Researcher: The target is the Fe-S metabolism protein SufE, from Pseudomonadota: MTEMDNQEEIIETFDLFDDWLQKYQYIIDLGKELPELDKKYKVDKNLLAGCQSQVWLIHEYKDGLLHFYANSDAAIVSGLIALVMTIYSGQTPQYIVETEPDFIELIGLSSHLSQTRSNGLNAMIEKIQSIAQVHLD

The starting minibinder is: SELRRRLKELVRRFKTADDDEAREIAAEIVELVVEIKGLGGKGKKTAKRLKEYIKEMKIDEVKDIVNALVKEVQ

Predicted starting complex, target first:
């Protein structure tokens, strides 16, 4: 039996918050901590399709692990990126493809995000999982 | 009640305001939501931080926050 993974820790953390005031503040704070992507990577070929806000995503595969780096020009989106990076970055391709994004439903994002935000979040996770799948084929 | 009447009026104004006025109204909505929910010092501190972020956020994200907070108290 493995210890609680990063997705499980996120879900437990959000259970501590009493309302969406606290949840949004936490998400925005996480986005403020997101490392800045080098300007050379903020180019059109790295733009994630399906997002209203600009989201750049790059990856590298090293020593059996996939590392993802992403930025956005929007505060809430940056926080959502930070959550996704916490779960999926620095993981094996197998872990990434097998890990369903249960947190989206369980922390209430599916009922509080606009449809546009939800579509962008799902598009990012699908892209990450498709990249990981390439490394398993 | 009086707080909920104020909230309804602020939401009405928010929907028709330009971006700068909308941010100011959103900050008032955050404060009013704290009052309606009877949040203590932790909630007031969180609200203060959120209001600072609202000053610089993209307006579509400000709208998302306002919609979520209003839904939660109504």

Modeller: Every structure and binding effect discussed here is a computational prediction, not a measurement.

Researcher: Ala68, on binder helix 4, rests against the target's Tyr24 and His112. Is A68S predicted to enhance affinity, reduce it or leave it alone?

Modeller: It is predicted to enhance affinity, and the mutant becomes the working design. Ser68 keeps the packing and adds hydrogen bonds to Tyr24 and His112. Its hydroxyl probably suits the polar groups on those rings while adding little bulk.

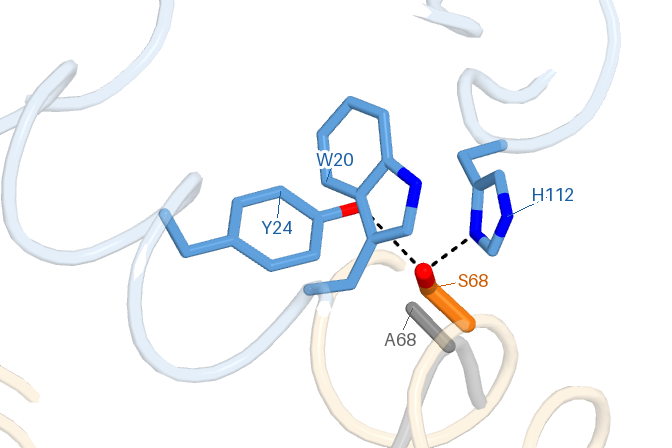
A68S is shown with the old side chain in gray, the new one in orange, and target residues Trp20, Tyr24 and His112 in blue. Throughout, dashed lines are the polar contacts of just the one model drawn; the description keeps to bonds found in a majority of the models.

Researcher: Ala47, on binder helix 3, only grazes the target's Leu21. Is predicted binding preserved with A47M?

Modeller: No, it's reduced in the model, so Ala47 stays. Methionine makes no more than the same glancing contact, and the contacts don't explain the loss.

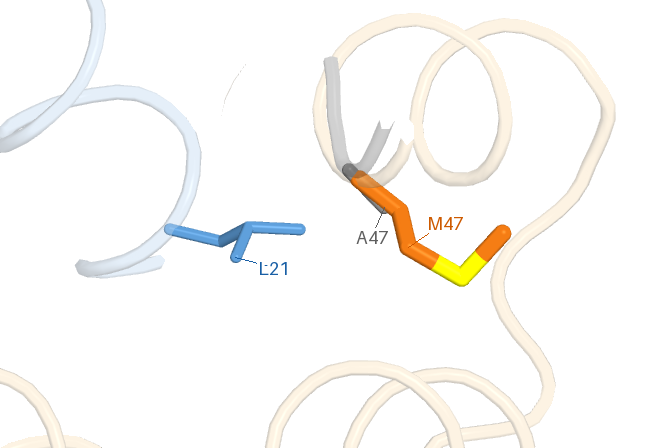
A47M is shown beside the target's Leu21.

Researcher: S68H replaces the binder serine that hydrogen-bonds to the target's Tyr24 and His112. True or false: this mutant and the working design are predicted to bind about equally?

Modeller: False; predicted binding is far worse, and Ser68 stays. Histidine keeps those bonds and adds packing against the target's Trp20, but its binder neighbours lose target contacts: Leu69 with Trp20, Lys71 with the Ser111 backbone, and Glu72 with Asp19. The larger ring likely disturbs how this end of helix 4 sits.

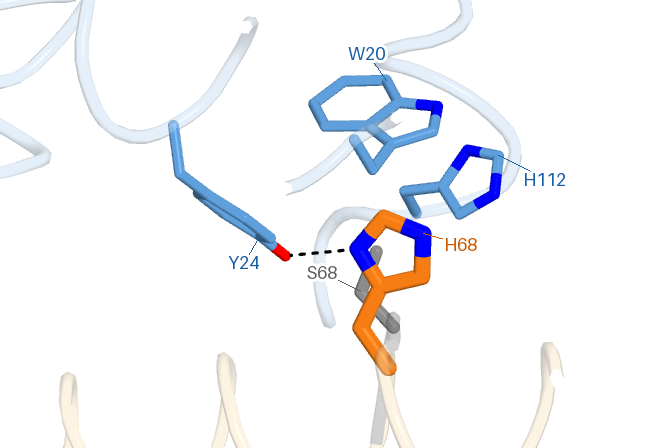
S68H is shown with the target's Trp20, Tyr24 and His112.

Researcher: Met57, in the binder loop before helix 4, nestles against the target's Ile28, Ala75 and Ile76. Tell me if M57S compromises modelled binding.

Modeller: Yes, modelled binding is compromised, so Met57 stays. Serine has no lasting contact with the target. The binder's Tyr53 also loses its hydrogen bond to Asp29 and its packing against Lys32, and new contacts elsewhere don't compensate. This greasy target patch seems to need a side chain with hydrophobic reach.

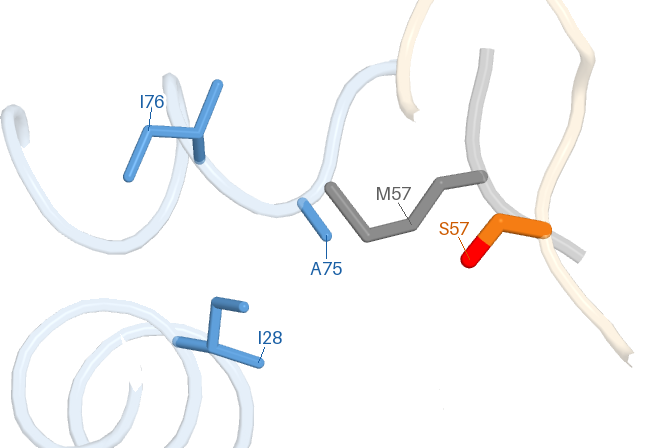
M57S is shown with the target's Ile28, Ala75 and Ile76.

Researcher: Lys44, on binder helix 3, has no consistent contact with the target. How would you categorise K44R?

Modeller: As affinity-neutral in the prediction, and it isn't kept. Arginine doesn't engage the target either, which probably explains why exchanging these positive side chains matters so little.

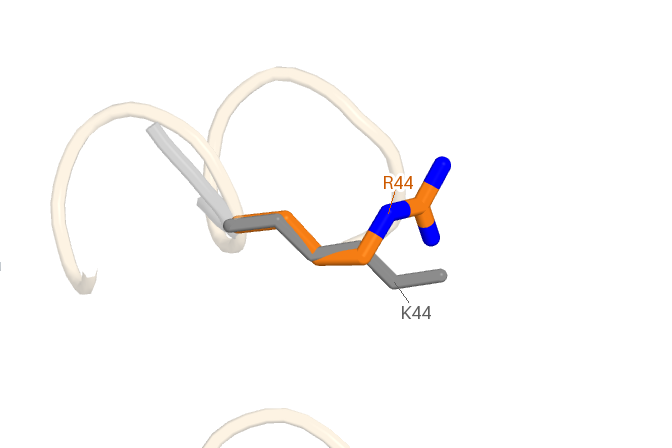
K44R is shown with no target residue near enough to draw.

Researcher: Lys42, on the same helix, brushes the target's Gln22. Does predicted binding hold up with K42R?

Modeller: Yes, it's predicted to be essentially preserved, and Lys42 stays. Arginine has the same charge and the same marginal contact, so the target likely meets little that is new.

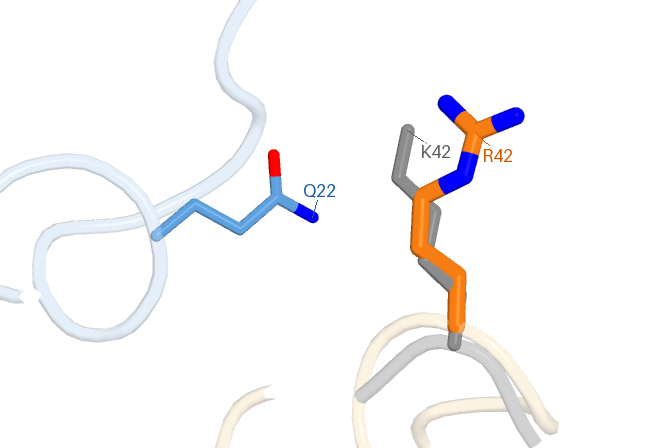
K42R is shown beside the target's Gln22.

Researcher: Thr46, also on binder helix 3, lies against the target's Leu21 and Gln25. Suppose I claim that T46A and the working design have about equal computed affinity.

Modeller: That's false; the mutant is computed to bind better, making T46A/A68S the working design. Ala46 keeps those contacts and adds the target's Gln22. The binder's Val30, Leu39 and Leu50 now meet the target's Leu21, Asp19 and Tyr24, respectively. Removing the branched side chain may let the helices settle closer. That apparently outweighs binder Ser68 losing its hydrogen bond to His112 and binder Glu72 losing contact with Asp19.

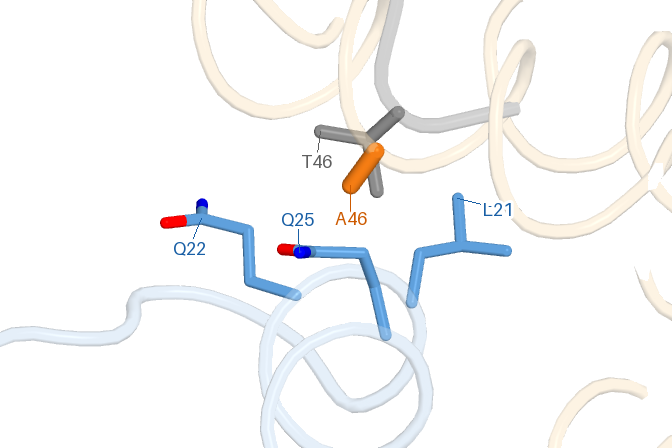
T46A is shown with the target's Leu21, Gln22 and Gln25.

Researcher: In this new background, binder Lys42 still just skims the target's Gln22. Is K42R expected to compromise binding here?

Modeller: No, expected binding is intact and about the same, so Lys42 remains. This time Arg42 forms a salt bridge with the target's Asp18, and binder Ser68 regains its hydrogen bond to His112. A salt bridge at the rim may gain little because water competes for the charges.

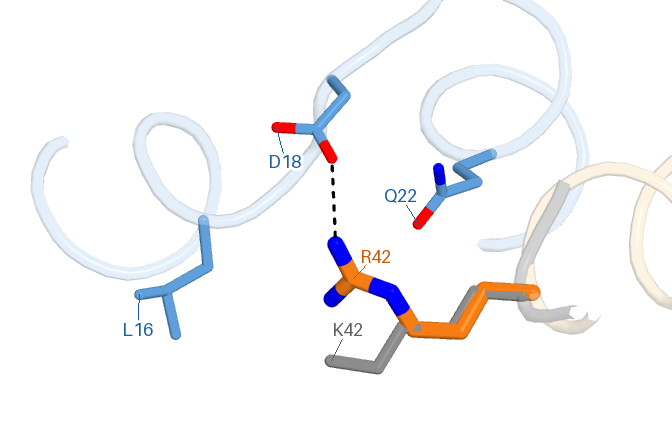
K42R is shown with the target's Leu16, Asp18 and Gln22.

Researcher: Glu61, on binder helix 4, sits against the target's Ala74, Ala75 and Ile76 and hydrogen-bonds to the backbone of Ala75, Ile76 and Val77. Which category does E61V fall into?

Modeller: Affinity-reducing, by a large predicted margin, so Glu61 stays. The mutant can't be placed reliably on the target, leaving its contacts unknown. Glutamate probably caps the start of a target helix, where exposed backbone NH groups welcome a negative charge. Valine's side chain can't accept those bonds.

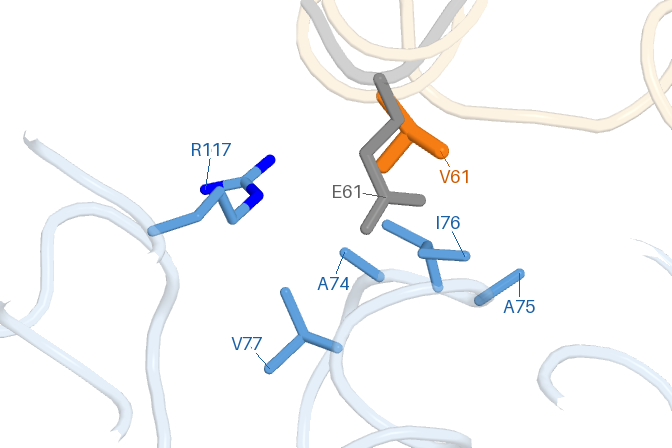
E61V is shown with the target's Ala74, Ala75, Ile76, Val77 and Arg117.

Researcher: Val30, on binder helix 2, touches the target's Leu21. Does V30I preserve modelled binding?

Modeller: Yes, modelled binding is essentially unchanged, and Val30 stays. Although larger, isoleucine hardly contacts Leu21, suggesting that this contact contributes little.

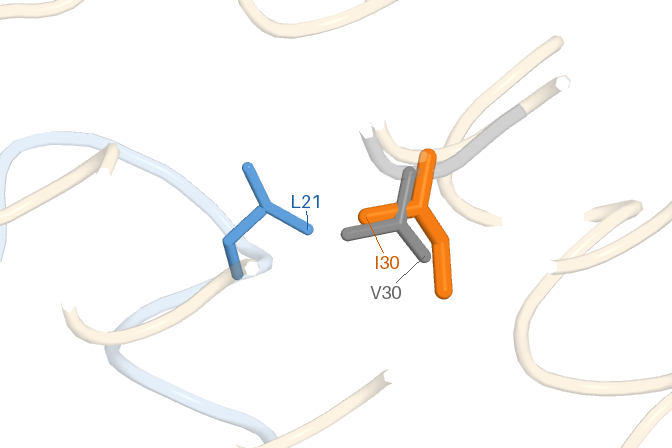
V30I is shown beside the target's Leu21.

Researcher: Glu56, on binder helix 3, has no stable partner on the target. True or false: E56T is predicted to bind about as well as the working design?

Modeller: True, the predictions are about equal, and Glu56 stays. Threonine also finds no partner, so the charge here appears unimportant to the interface.

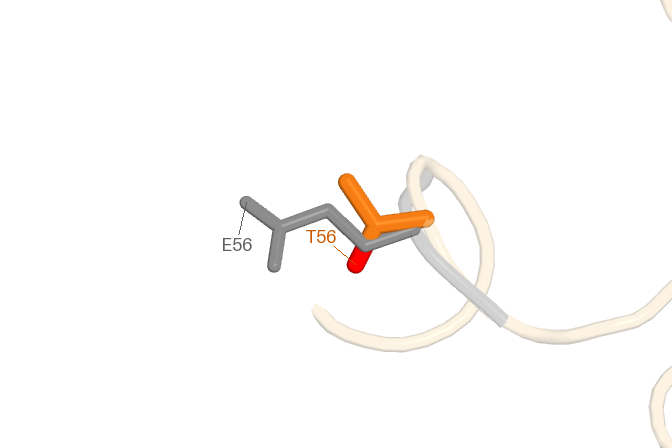
E56T is shown with no target residue within drawing range.

Researcher: Binder Ala46 fits against the target's Leu21, Gln22 and Gln25. Tell me whether A46M harms predicted binding.

Modeller: Yes, predicted binding suffers badly, so Ala46 stays. Methionine touches Gln22 and Gln25 but loses Leu21. The contacts that binder Val30, Leu39 and Leu50 gain with alanine disappear, though some earlier ones return. With alanine ahead of both threonine and methionine, space here is probably tight.

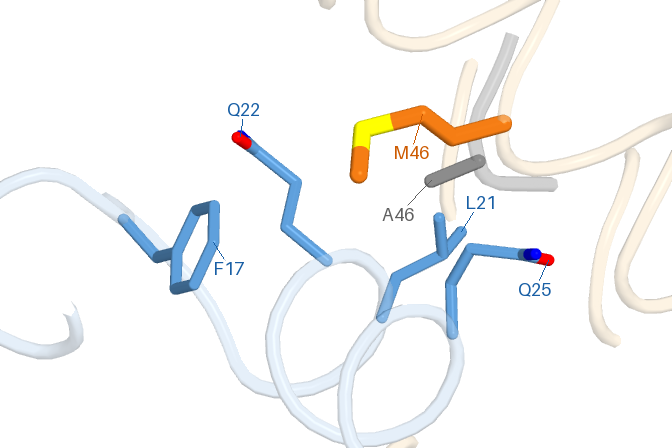
A46M is shown with the target's Phe17, Leu21, Gln22 and Gln25.

Researcher: Binder Ser68 now touches the target's Tyr24 and His112, hydrogen-bonding only to Tyr24. In the predictions, is S68I enhancing, reducing or neutral?

Modeller: It reduces predicted affinity, and Ser68 stays. Isoleucine touches the same rings without the hydrogen bond. Binder Val30 and Ala46 also lose the target's Leu21, and binder Leu50 loses Tyr24. Taken with alanine and histidine, this suggests that the site favors small size and hydrogen bonding together.

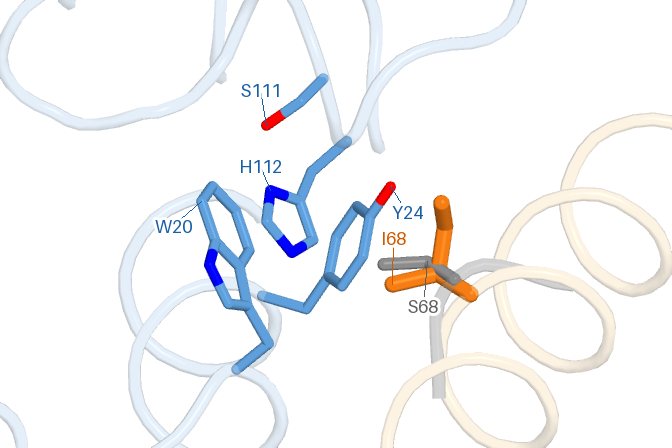
S68I is shown with the target's Trp20, Tyr24, Ser111 and His112.

Researcher: Lys71, on binder helix 4, hydrogen-bonds to the backbone of the target's Ser111. Is computed binding preserved with K71M?

Modeller: Yes, computed binding is about the same, and Lys71 stays. Methionine trades that bond for packing against the target's His112, while binder Ser68 regains its bond to His112 and binder Glu72 its contact with Asp19. The gains and the loss plausibly cancel.

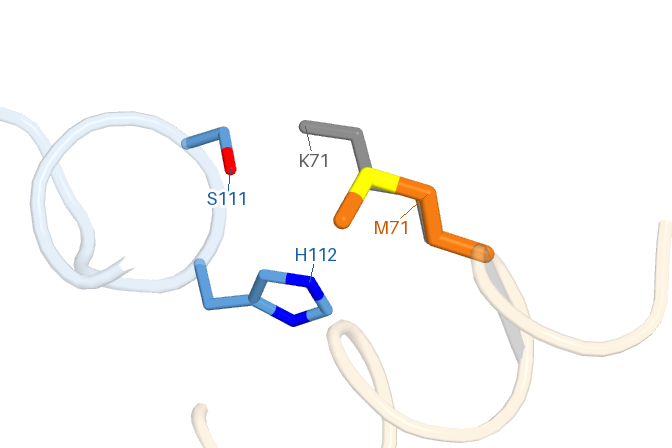
K71M is shown with the target's Ser111 and His112.

Researcher: Leu69, on the same helix, leans on the target's Trp20 and Leu21. Is it true that L69K roughly matches the working design in predicted affinity?

Modeller: No; it is predicted to bind far worse, so Leu69 stays. Lysine touches the target's Leu21 and Tyr24 but loses Trp20. Binder Ser68 loses its bond to Tyr24 and its packing against His112, and binder Lys71 lets go of Ser111. Burying a charge in this hydrophobic patch is the likely cost.

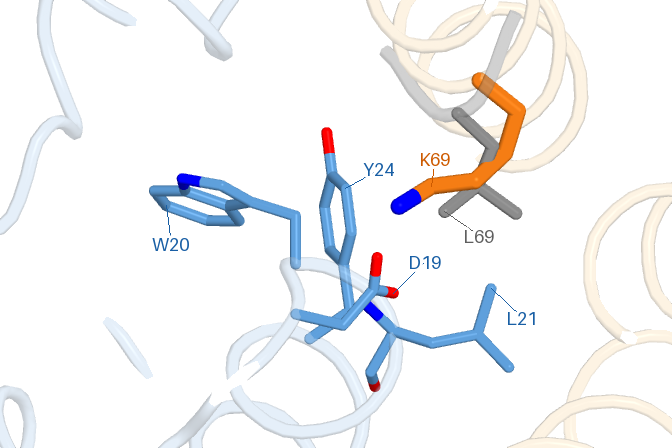
L69K is shown with the target's Asp19, Trp20, Leu21 and Tyr24.

Researcher: E61Q replaces the binder glutamate that hydrogen-bonds to the target backbone at Ala75, Ile76 and Val77. Does it compromise modelled binding?

Modeller: Yes, modelled binding is much weaker, and Glu61 stays. Glutamine still bonds to Ala75 and Ile76 but not Val77, and no longer packs against Ala75. Binder Met57 loses Ala75 and Ile76, and binder Lys58 loses Ala74. Since even this similarly sized, neutral side chain fares poorly, as valine does, the charged carboxylate itself probably matters.

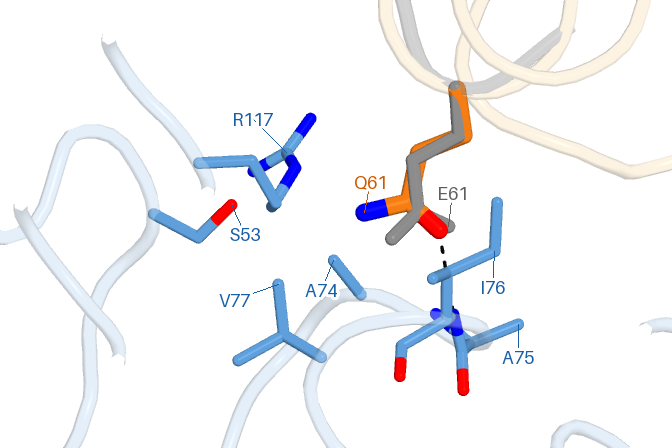
E61Q is shown with the target's Ser53, Ala74, Ala75, Ile76, Val77 and Arg117.

Researcher: Which design comes out best overall?

Modeller: T46A/A68S, which has a confidently modelled interface and is predicted to bind far better than the starting design. Its sequence is: SELRRRLKELVRRFKTADDDEAREIAAEIVELVVEIKGLGGKGKKAAKRLKEYIKEMKIDEVKDIVNSLVKEVQ

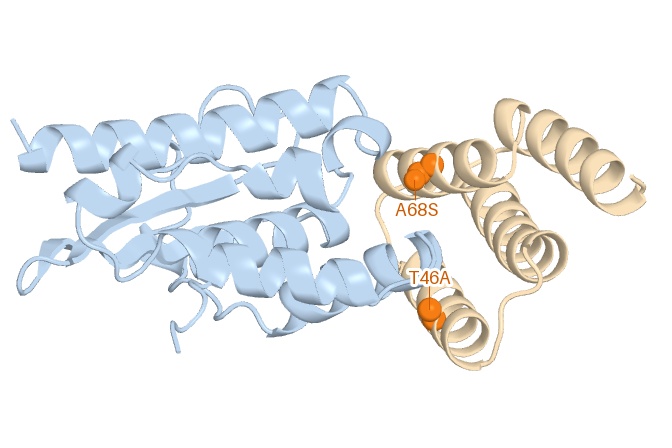
The whole final complex shows the target in pale blue and the binder in pale orange, with the T46A/A68S side chains as orange spheres.

Researcher: What does this target want from a binder?

Modeller: The predictions favor glutamate at binder position 61, facing the target backbone from Ala75 to Val77. They also favor hydrophobic side chains at 57 and 69: methionine against the target's Ile28, Ala75 and Ile76, and leucine against its Trp20 and Leu21. The predicted gains come from small residues, alanine at 46 and a serine at 68 that hydrogen-bonds to the target's Tyr24.

The modelled interface also includes packing by binder Tyr53 and Ile65, and salt bridges from binder Arg49 to Asp29, Lys58 to Asp73, and Asp60 and Asp64 to Arg117, though no mutant tests those positions. The swaps at binder positions 30, 42, 44, 56 and 71 make little predicted difference, even when they add a contact. The predictions argue against bulk at 46 or 68, methionine at 47, a short polar residue at 57, a positive charge at 69, and giving up the carboxylate at 61.